# Designing a nanobody against a bacterial DNA-binding protein

The target is a bacterial DNA-binding protein, possibly a single domain of it: MANYSTKEFLRKIGVSESTLRRWLSENRIPQLNNVKRDWKGWRIWQDEHVEAVLEYKNRKWLSFKKKGEK

The starting nanobody, numbered sequentially along its chain, is: DVQLVESGGGLVQPGGSLRLSCAASGRTSSILLMGWFRQAPGKEREFVVAIFRTVPLTDAVSLEGRFTISRDNAKNTVYLQINSLRPEDTAVYYCASALGVKGDHPFGAKDFDYWGQGTLVTVSS

The two are predicted to dock like this:
């Protein structure tokens, strides 16, 4: 089981911190709502969160391809 | 660094199947994604499918249901099962790996850091 700081997480998923905050506030990826925090209050990101973000990005890209085919 | 070696290519009849393998060695713990591209003669290299852990990440080609990716974490190996082969599937198939995602755009060759030498799949008439 791999744990990531937010910095490491952002690097793996290829988005800015502001983009991630926006997606969280807009609840675009509900699977991220279960992220836990350590004793200092820092988020502990895991592989399932990386999976959720990558799946979300893939669906966005497939949706864009369909629109471009019109 | 990471080294990728493909195998499983060959000559097959239309309607047949092949299972391609890609074994990774070296600094494999840093790999985020592994996946497959293909390049037919005279065409650009195209994304087929990639996988993160157990979750496949797909493209329109993969949505035909004929291409299935899987991964054996114990062997640092990914597989591409190709069913119902057609002459248009003839191509060199490349394994690729990525250490991270580079931006908010569709997967393309530029997103992958390491590449195998390719394995040829020929589908005869």
């Amino acid at each position: 089981m791999a744990n990531y700081s937010t910095k490491e997480f952002l690097r793996k998923i290829g988005v800015s911190e502001s983009t991630l905050r926006r997606w969280l506030s807009e609840n675009r990826i509900p699977q991220l709502n279960n992220v836990k925090r350590d004793w200092k209050g820092w988020r502990i990101w895991q592989d399932e969160h990386v999976e959720a973000v990558l799946e979300y990005k893939n669906r966005k890209w497939l949706s864009f391809k369909k629109k471009g085919e019109k | 660094d990471v080294q990728l070696v493909e195998s499983g290519g060959g000559l097959v009849q239309p309607g047949g199947s092949l299972r391609l393998s890609c074994a990774a060695s070296g600094r494999t713990s840093s790999i985020l994604l592994m996946g497959w591209f293909r390049q037919a003669p005279g065409k650009e290299r195209e994304f087929v499918v990639a996988i993160f852990r157990t979750v496949p990440l797909t493209d329109a080609v993969s949505l035909e249901g004929r291409f299935t990716i899987s991964r054996d974490n114990a062997k640092n190996t990914v597989y591409l099962q190709i069913n119902s082969l057609r002459p248009e599937d003839t191509a060199v198939y490349y394994c690729a790996s990525a250490l991270g995602v580079k931006g908010d755009h569709p997967f393309g060759a530029k997103d992958f850091d390491y590449w195998g030498q390719g394995t040829l799949v020929t589908v005869s008439s």

Every structure and binding effect described here is a computational prediction, not a measurement.

## The CDR loops and the target helices

The first design is F52L+L57P+P106L. In CDR2, F52 packs against target D47, V50, E51 and L54, and L57 against target L54 and N58; in CDR3, P106 rests on target W61. Predicted binding deteriorates, and no reliable pose emerges. Adding one proline and removing another may disturb both loops, though the effects cannot be separated.

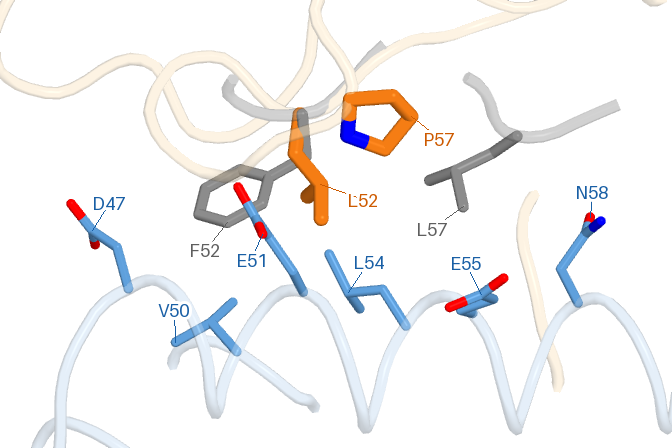
F52L and L57P laid onto the earlier pose near target D47, V50, E51, L54 and N58, with old side chains gray, new ones orange and target residues blue. The close-ups each come from a single predicted structure, whose polar contacts are dashed; the text goes by what most predictions agree on, which may be fewer bonds.

Next comes L33M+V55W+G103S. L33 in CDR1 grazes target L54, V55 in CDR2 lies against target E51, and the backbone of G103 in CDR3 hydrogen bonds to target K57. Once these replacements are made, the modelled interaction is undermined. The pose is too uncertain to identify a cause, and the starting sequence remains the working design.

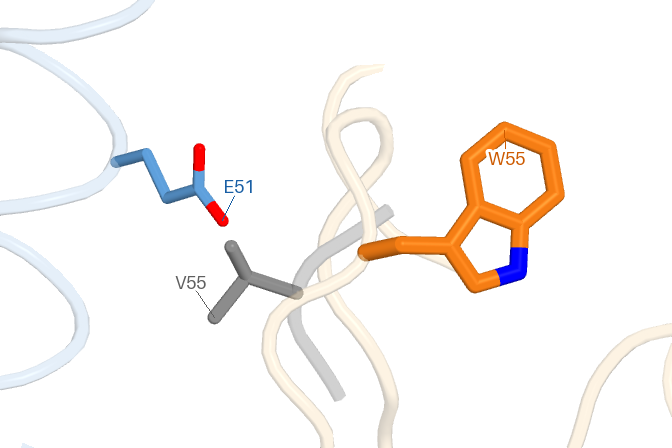
V55W beside target E51.

F52S alone exchanges the ring lying across target D47, V50, E51 and L54 for a small hydroxyl side chain. This variant is predicted to bind far better and becomes the working design. S52 hydrogen bonds to target E51, as does the backbone of binder T54, while the backbones of binder S30 and L99 bond to target K12. Binder R53 loses its salt bridge to E51. A hydrogen bond donor plausibly suits this acidic patch, and the distant gains suggest that the loops settle differently.

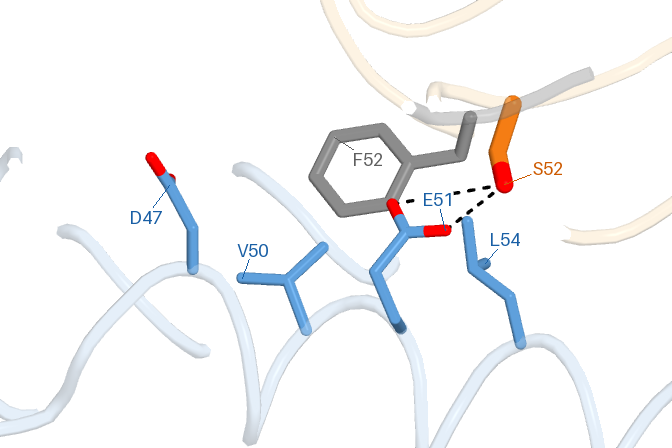
F52S with target D47, V50, E51 and L54.

T58I replaces a CDR2 threonine that only brushes target N58, W61 and L62. With this replacement, the nanobody is expected to bind less strongly. I58 makes a backbone hydrogen bond to target N58, so the contacts do not explain the decline. T58 stays.

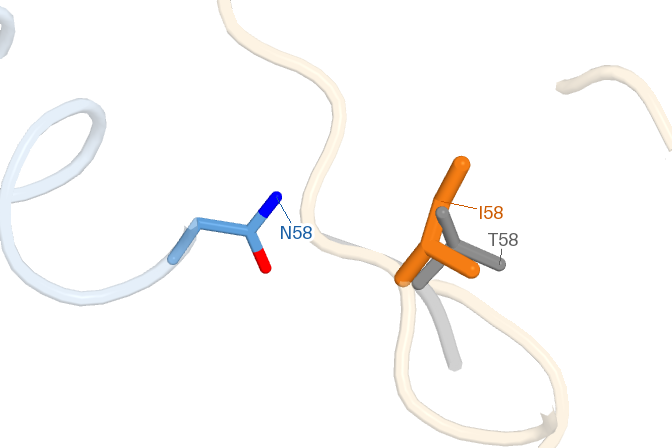
T58I beside target N58.

L33F+S52V+V101I alters all three loops. L33 is at the edge of target L54, and S52 bonds to target E51. V101 in CDR3 pairs its backbone with those of target K12 and G14 and packs against I13. Here the replacements sharply lower predicted binding, leaving no dependable pose. Valine cannot reproduce the serine's hydrogen bond, but either enlarged side chain could also contribute.

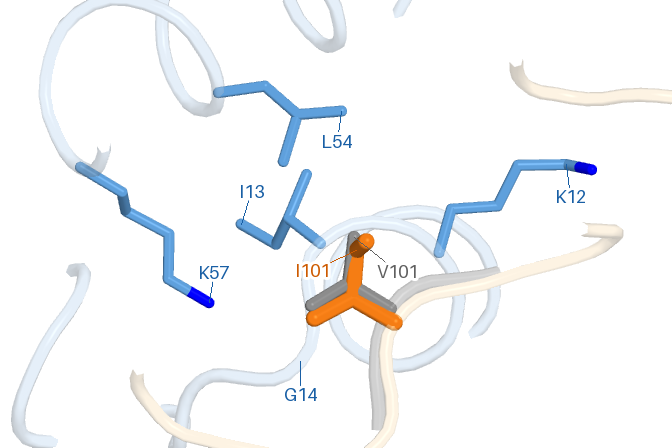
V101I with target K12, I13, G14, L54 and K57.

L33A shortens the leucine that makes only glancing contact with target L54. Computed binding deteriorates severely, and the complex has no convincing arrangement. So slight a contact hardly accounts for this; L33 may instead support the nanobody's own loops.

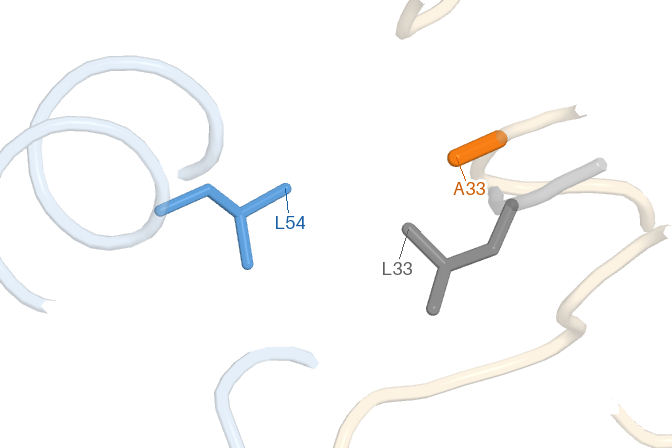
L33A near target L54.

S52L puts leucine in place of the serine bonded to target E51. Once it is made, the predicted interaction is badly undermined, without a reliable pose. A purely hydrocarbon side chain cannot donate a hydrogen bond to the carboxylate, which is a likely part of the cost.

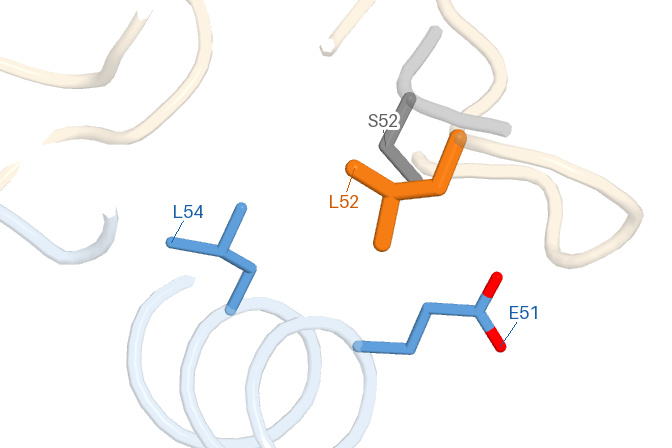
S52L near target E51 and L54.

In R53E+D59Y+H105Y, the original CDR2 residues R53 and D59 lie against target E51 and just within reach of W61, respectively. H105 in CDR3 hydrogen bonds to target N58 and packs against W61. The variant probably binds far worse, and its placement is uncertain. Glutamate at binder position 53 could repel target E51, though this design does not isolate that effect. The working design still carries only F52S.

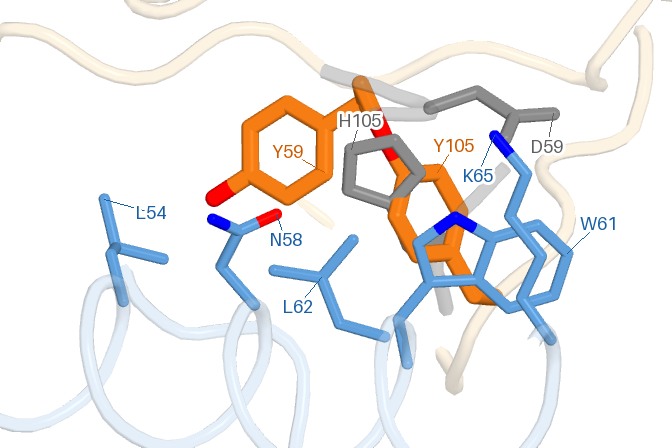
H105Y and D59Y with target L54, N58, W61, L62 and K65.

## CDR3 near target K12 and W61

L99W replaces a CDR3 leucine whose backbone hydrogen bonds to target K12. With tryptophan here, the nanobody is predicted to bind more strongly, and the replacement joins the working design. W99 keeps the backbone bond and adds packing against target R11 and K12. The broad indole ring probably suits the long hydrocarbon stems of these basic residues.

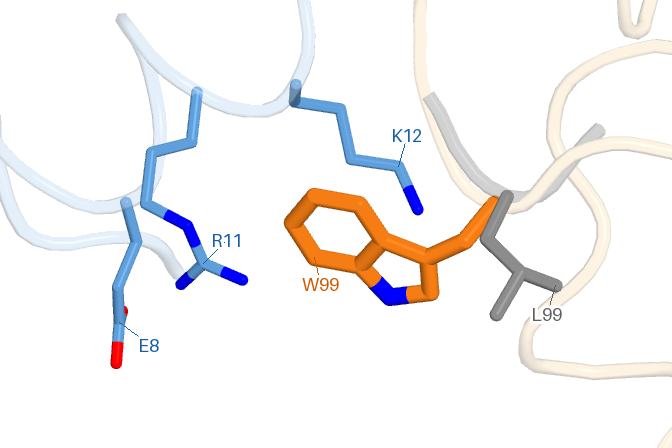
L99W with target E8, R11 and K12.

H105F exchanges a histidine that now rests on target W61. Here the replacement keeps computed binding about steady. F105 spreads across target K57, N58 and W61, but the wider contact brings no clear benefit. Either ring appears acceptable, and the working design keeps histidine.

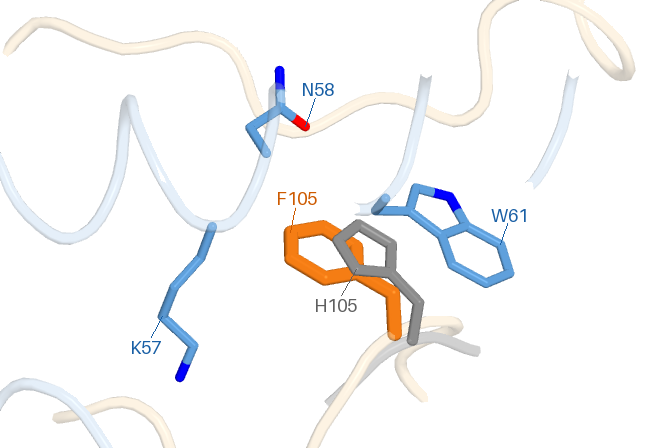
H105F with target K57, N58 and W61.

## CDR2 at the acidic patch, and CDR3 alongside

S52Y substitutes a large phenol for the serine bonded to target E51. Predicted binding deteriorates greatly. Y52 hydrogen bonds to target D47 and packs against V50, E51 and L54, while binder R53 gains salt bridges to D47 and E51. However, R53 loses its backbone bond to E51, and binder L32 loses its packing against target V50 and L54. The ring may displace its neighbors in this setting, although the contacts alone do not explain so large a drop.

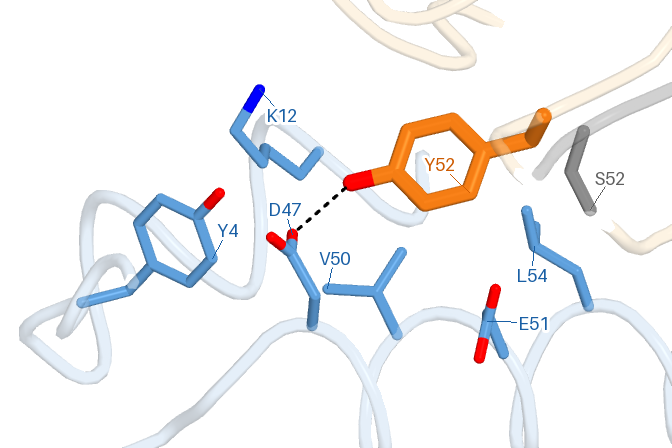
S52Y with target Y4, K12, D47, V50, E51 and L54.

The next design is T54K+P56H+V101T. In CDR2, T54 bonds to target E51 through both backbone and side chain, and the backbone of P56 bonds to target N58. V101 pairs with the target backbone at K12 and packs against I13 and G14. Once these replacements are made, the modelled interaction is undermined. H56 keeps its backbone bond, and T101 adds hydrogen bonds to target I13, G14 and K57, but K54 merely lies against E51. Losing the threonine's bonds there may outweigh the gains, though no single replacement can be blamed.

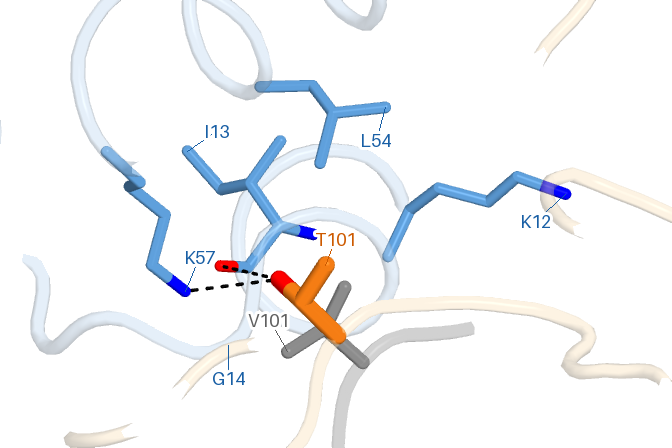
V101T with target K12, I13, G14, L54 and K57.

V55K introduces a positive charge where valine currently packs against target E55. The variant is predicted to bind far worse. K55 forms a salt bridge with E55, but the backbone bonds from binder T54 to target E51 and from binder P56 to target N58 disappear. An exposed ion pair probably cannot compensate for unseating CDR2 from the helix.

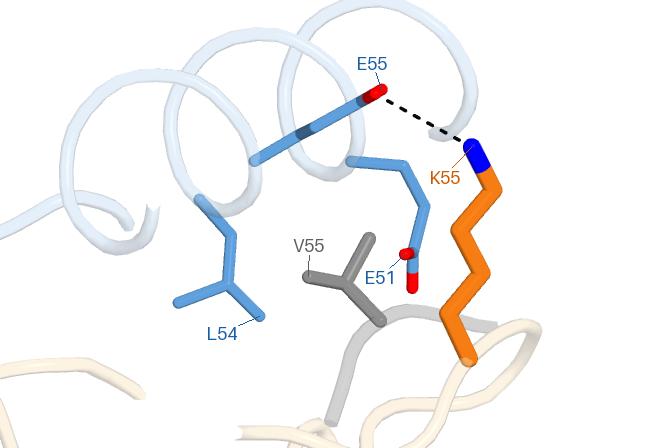
V55K with target E51, L54 and E55.

P106N replaces a CDR3 proline in light contact with target W61. So altered, the nanobody is expected to bind less strongly. N106 touches W61 just as lightly, and binder T58 gains packing against target W61 and L62. These contacts do not explain the loss; proline may help by restraining the loop.

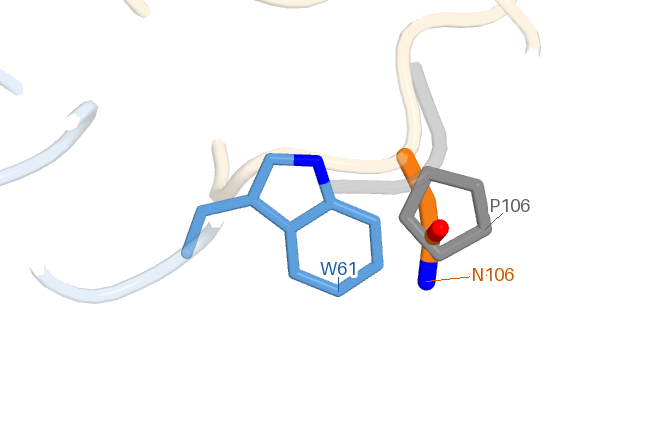
P106N beside target W61.

S52Y+P56S+H105F is built on the working design, which carries S52 and W99. S52 bonds to target E51, the backbone of P56 bonds to target N58, and H105 rests on target W61. Here the replacements raise predicted binding, and all three are carried forward.

Y52 hydrogen bonds to target K12 and D47 and packs against both, as well as V50, E51 and L54. S56 only skims target N58, while F105 covers K57, N58 and W61. Binder I31 gains a backbone bond to target K12 and binder R53 a salt bridge to E51, although binder L32 loses its packing. Since S52Y alone is strongly unfavorable and H105F alone is neutral, the replacements seem to depend on one another. Removing the proline may let CDR2 accommodate the tyrosine, but P56S is not tested alone.

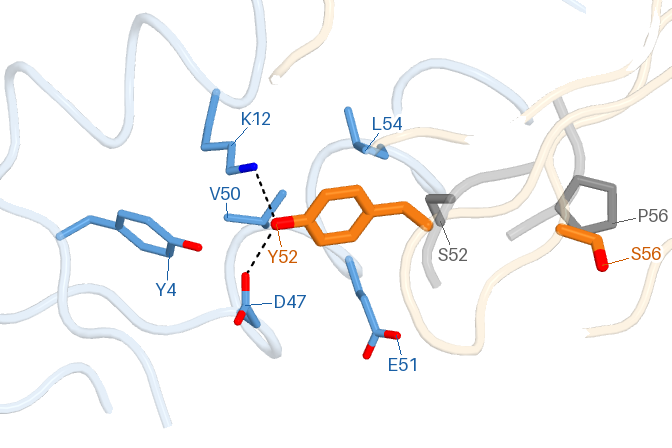
S52Y and P56S with target Y4, K12, D47, V50, E51 and L54.

L57I changes the branching of the leucine lying against target L54 and N58. Computed binding deteriorates. I57 keeps both contacts, but framework residue L63 loses its packing against target L62, and binder D59 and S62 gain contacts with target K65. Branching nearer the backbone may shift this stretch of the nanobody, though the cause is unclear. Leucine stays.

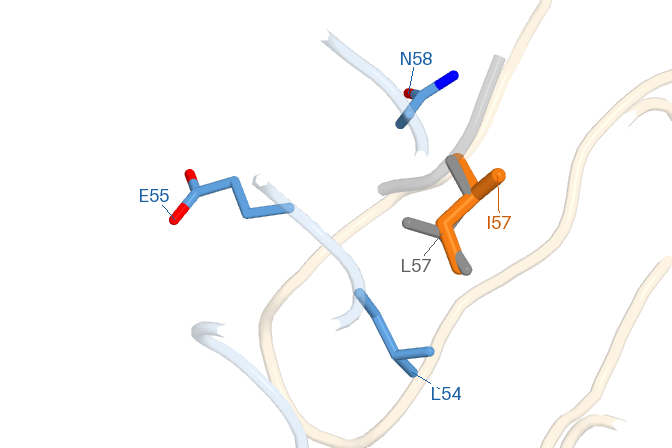
L57I with target L54, E55 and N58.

W99D+G100Y+P106L is confined to CDR3. W99 packs against target R11 and K12 and bonds to K12 through its backbone, G100 grazes the same pair, and P106 rests on target W61. Once these replacements are made, the predicted interaction is severely undermined, and no trustworthy pose remains. Aspartate complements the nearby charges but lacks the indole's surface; replacing glycine and proline may also reshape the loop.

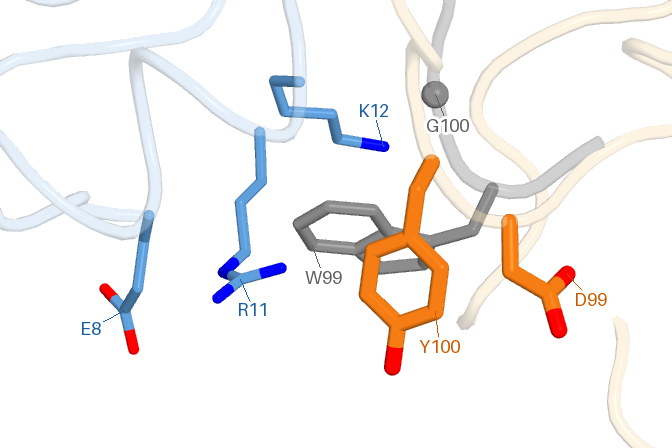
G100Y and W99D laid onto the earlier pose near target E8, R11 and K12.

Y52M replaces the tyrosine that bonds to target K12 and D47 and covers V50, E51 and L54. This variant probably binds far worse. M52 packs against D47, V50 and E51 but makes neither hydrogen bond. Binder I31 and V101 lose backbone bonds to target K12 and G14, respectively, and W99 loses contact with target R11. In this setting, the phenol appears to help position all three loops.

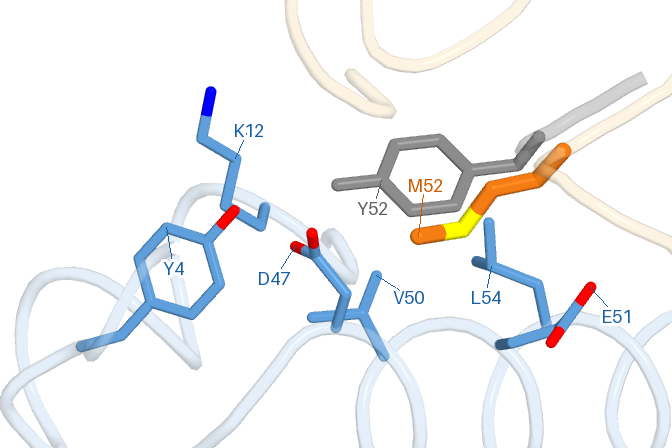
Y52M with target Y4, K12, D47, V50, E51 and L54.

## The interface as a whole

The best design carries F52Y+P56S+L99W+H105F relative to the start. It is predicted to bind far better than the starting nanobody, with a confidently modelled interface.

Its sequence is: DVQLVESGGGLVQPGGSLRLSCAASGRTSSILLMGWFRQAPGKEREFVVAIYRTVSLTDAVSLEGRFTISRDNAKNTVYLQINSLRPEDTAVYYCASAWGVKGDFPFGAKDFDYWGQGTLVTVSS

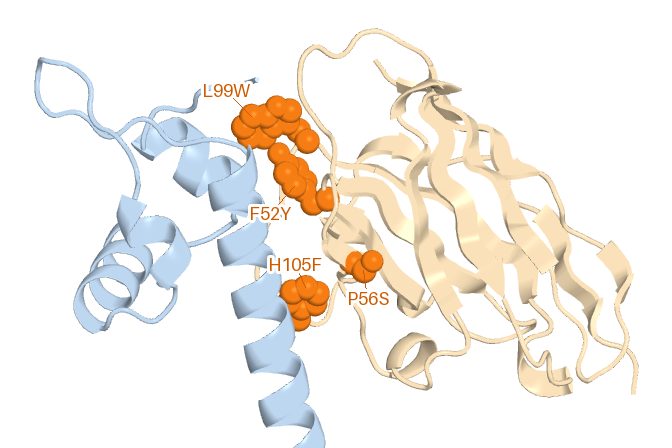
The whole final complex, with the target pale blue, the binder pale orange and side chains that differ from the start as orange spheres.

At the acidic patch around target D47 and E51, the predictions favor a hydroxyl group at binder position 52: serine when P56 and H105 are present, or tyrosine together with S56 and F105. Leucine and methionine fare poorly there. The favored CDR2 also keeps R53 and T54 for polar contacts with target E51, and V55, L57 and T58 along the helix.

Near target R11 to G14, the predictions favor tryptophan at binder position 99, with V101 pairing backbone to backbone. Beside target W61, they accept histidine or phenylalanine at position 105 and prefer proline to asparagine at 106. In the best design, binder D104 and D59 also form salt bridges with target K57 and K65, although neither is tested alone.

The predictions disfavor shrinking binder L33 to alanine, placing isoleucine at 57 or 58, and gaining a salt bridge at 55 at the expense of backbone hydrogen bonds. Above all, they favor side chains that suit the target while leaving the neighboring loops well seated.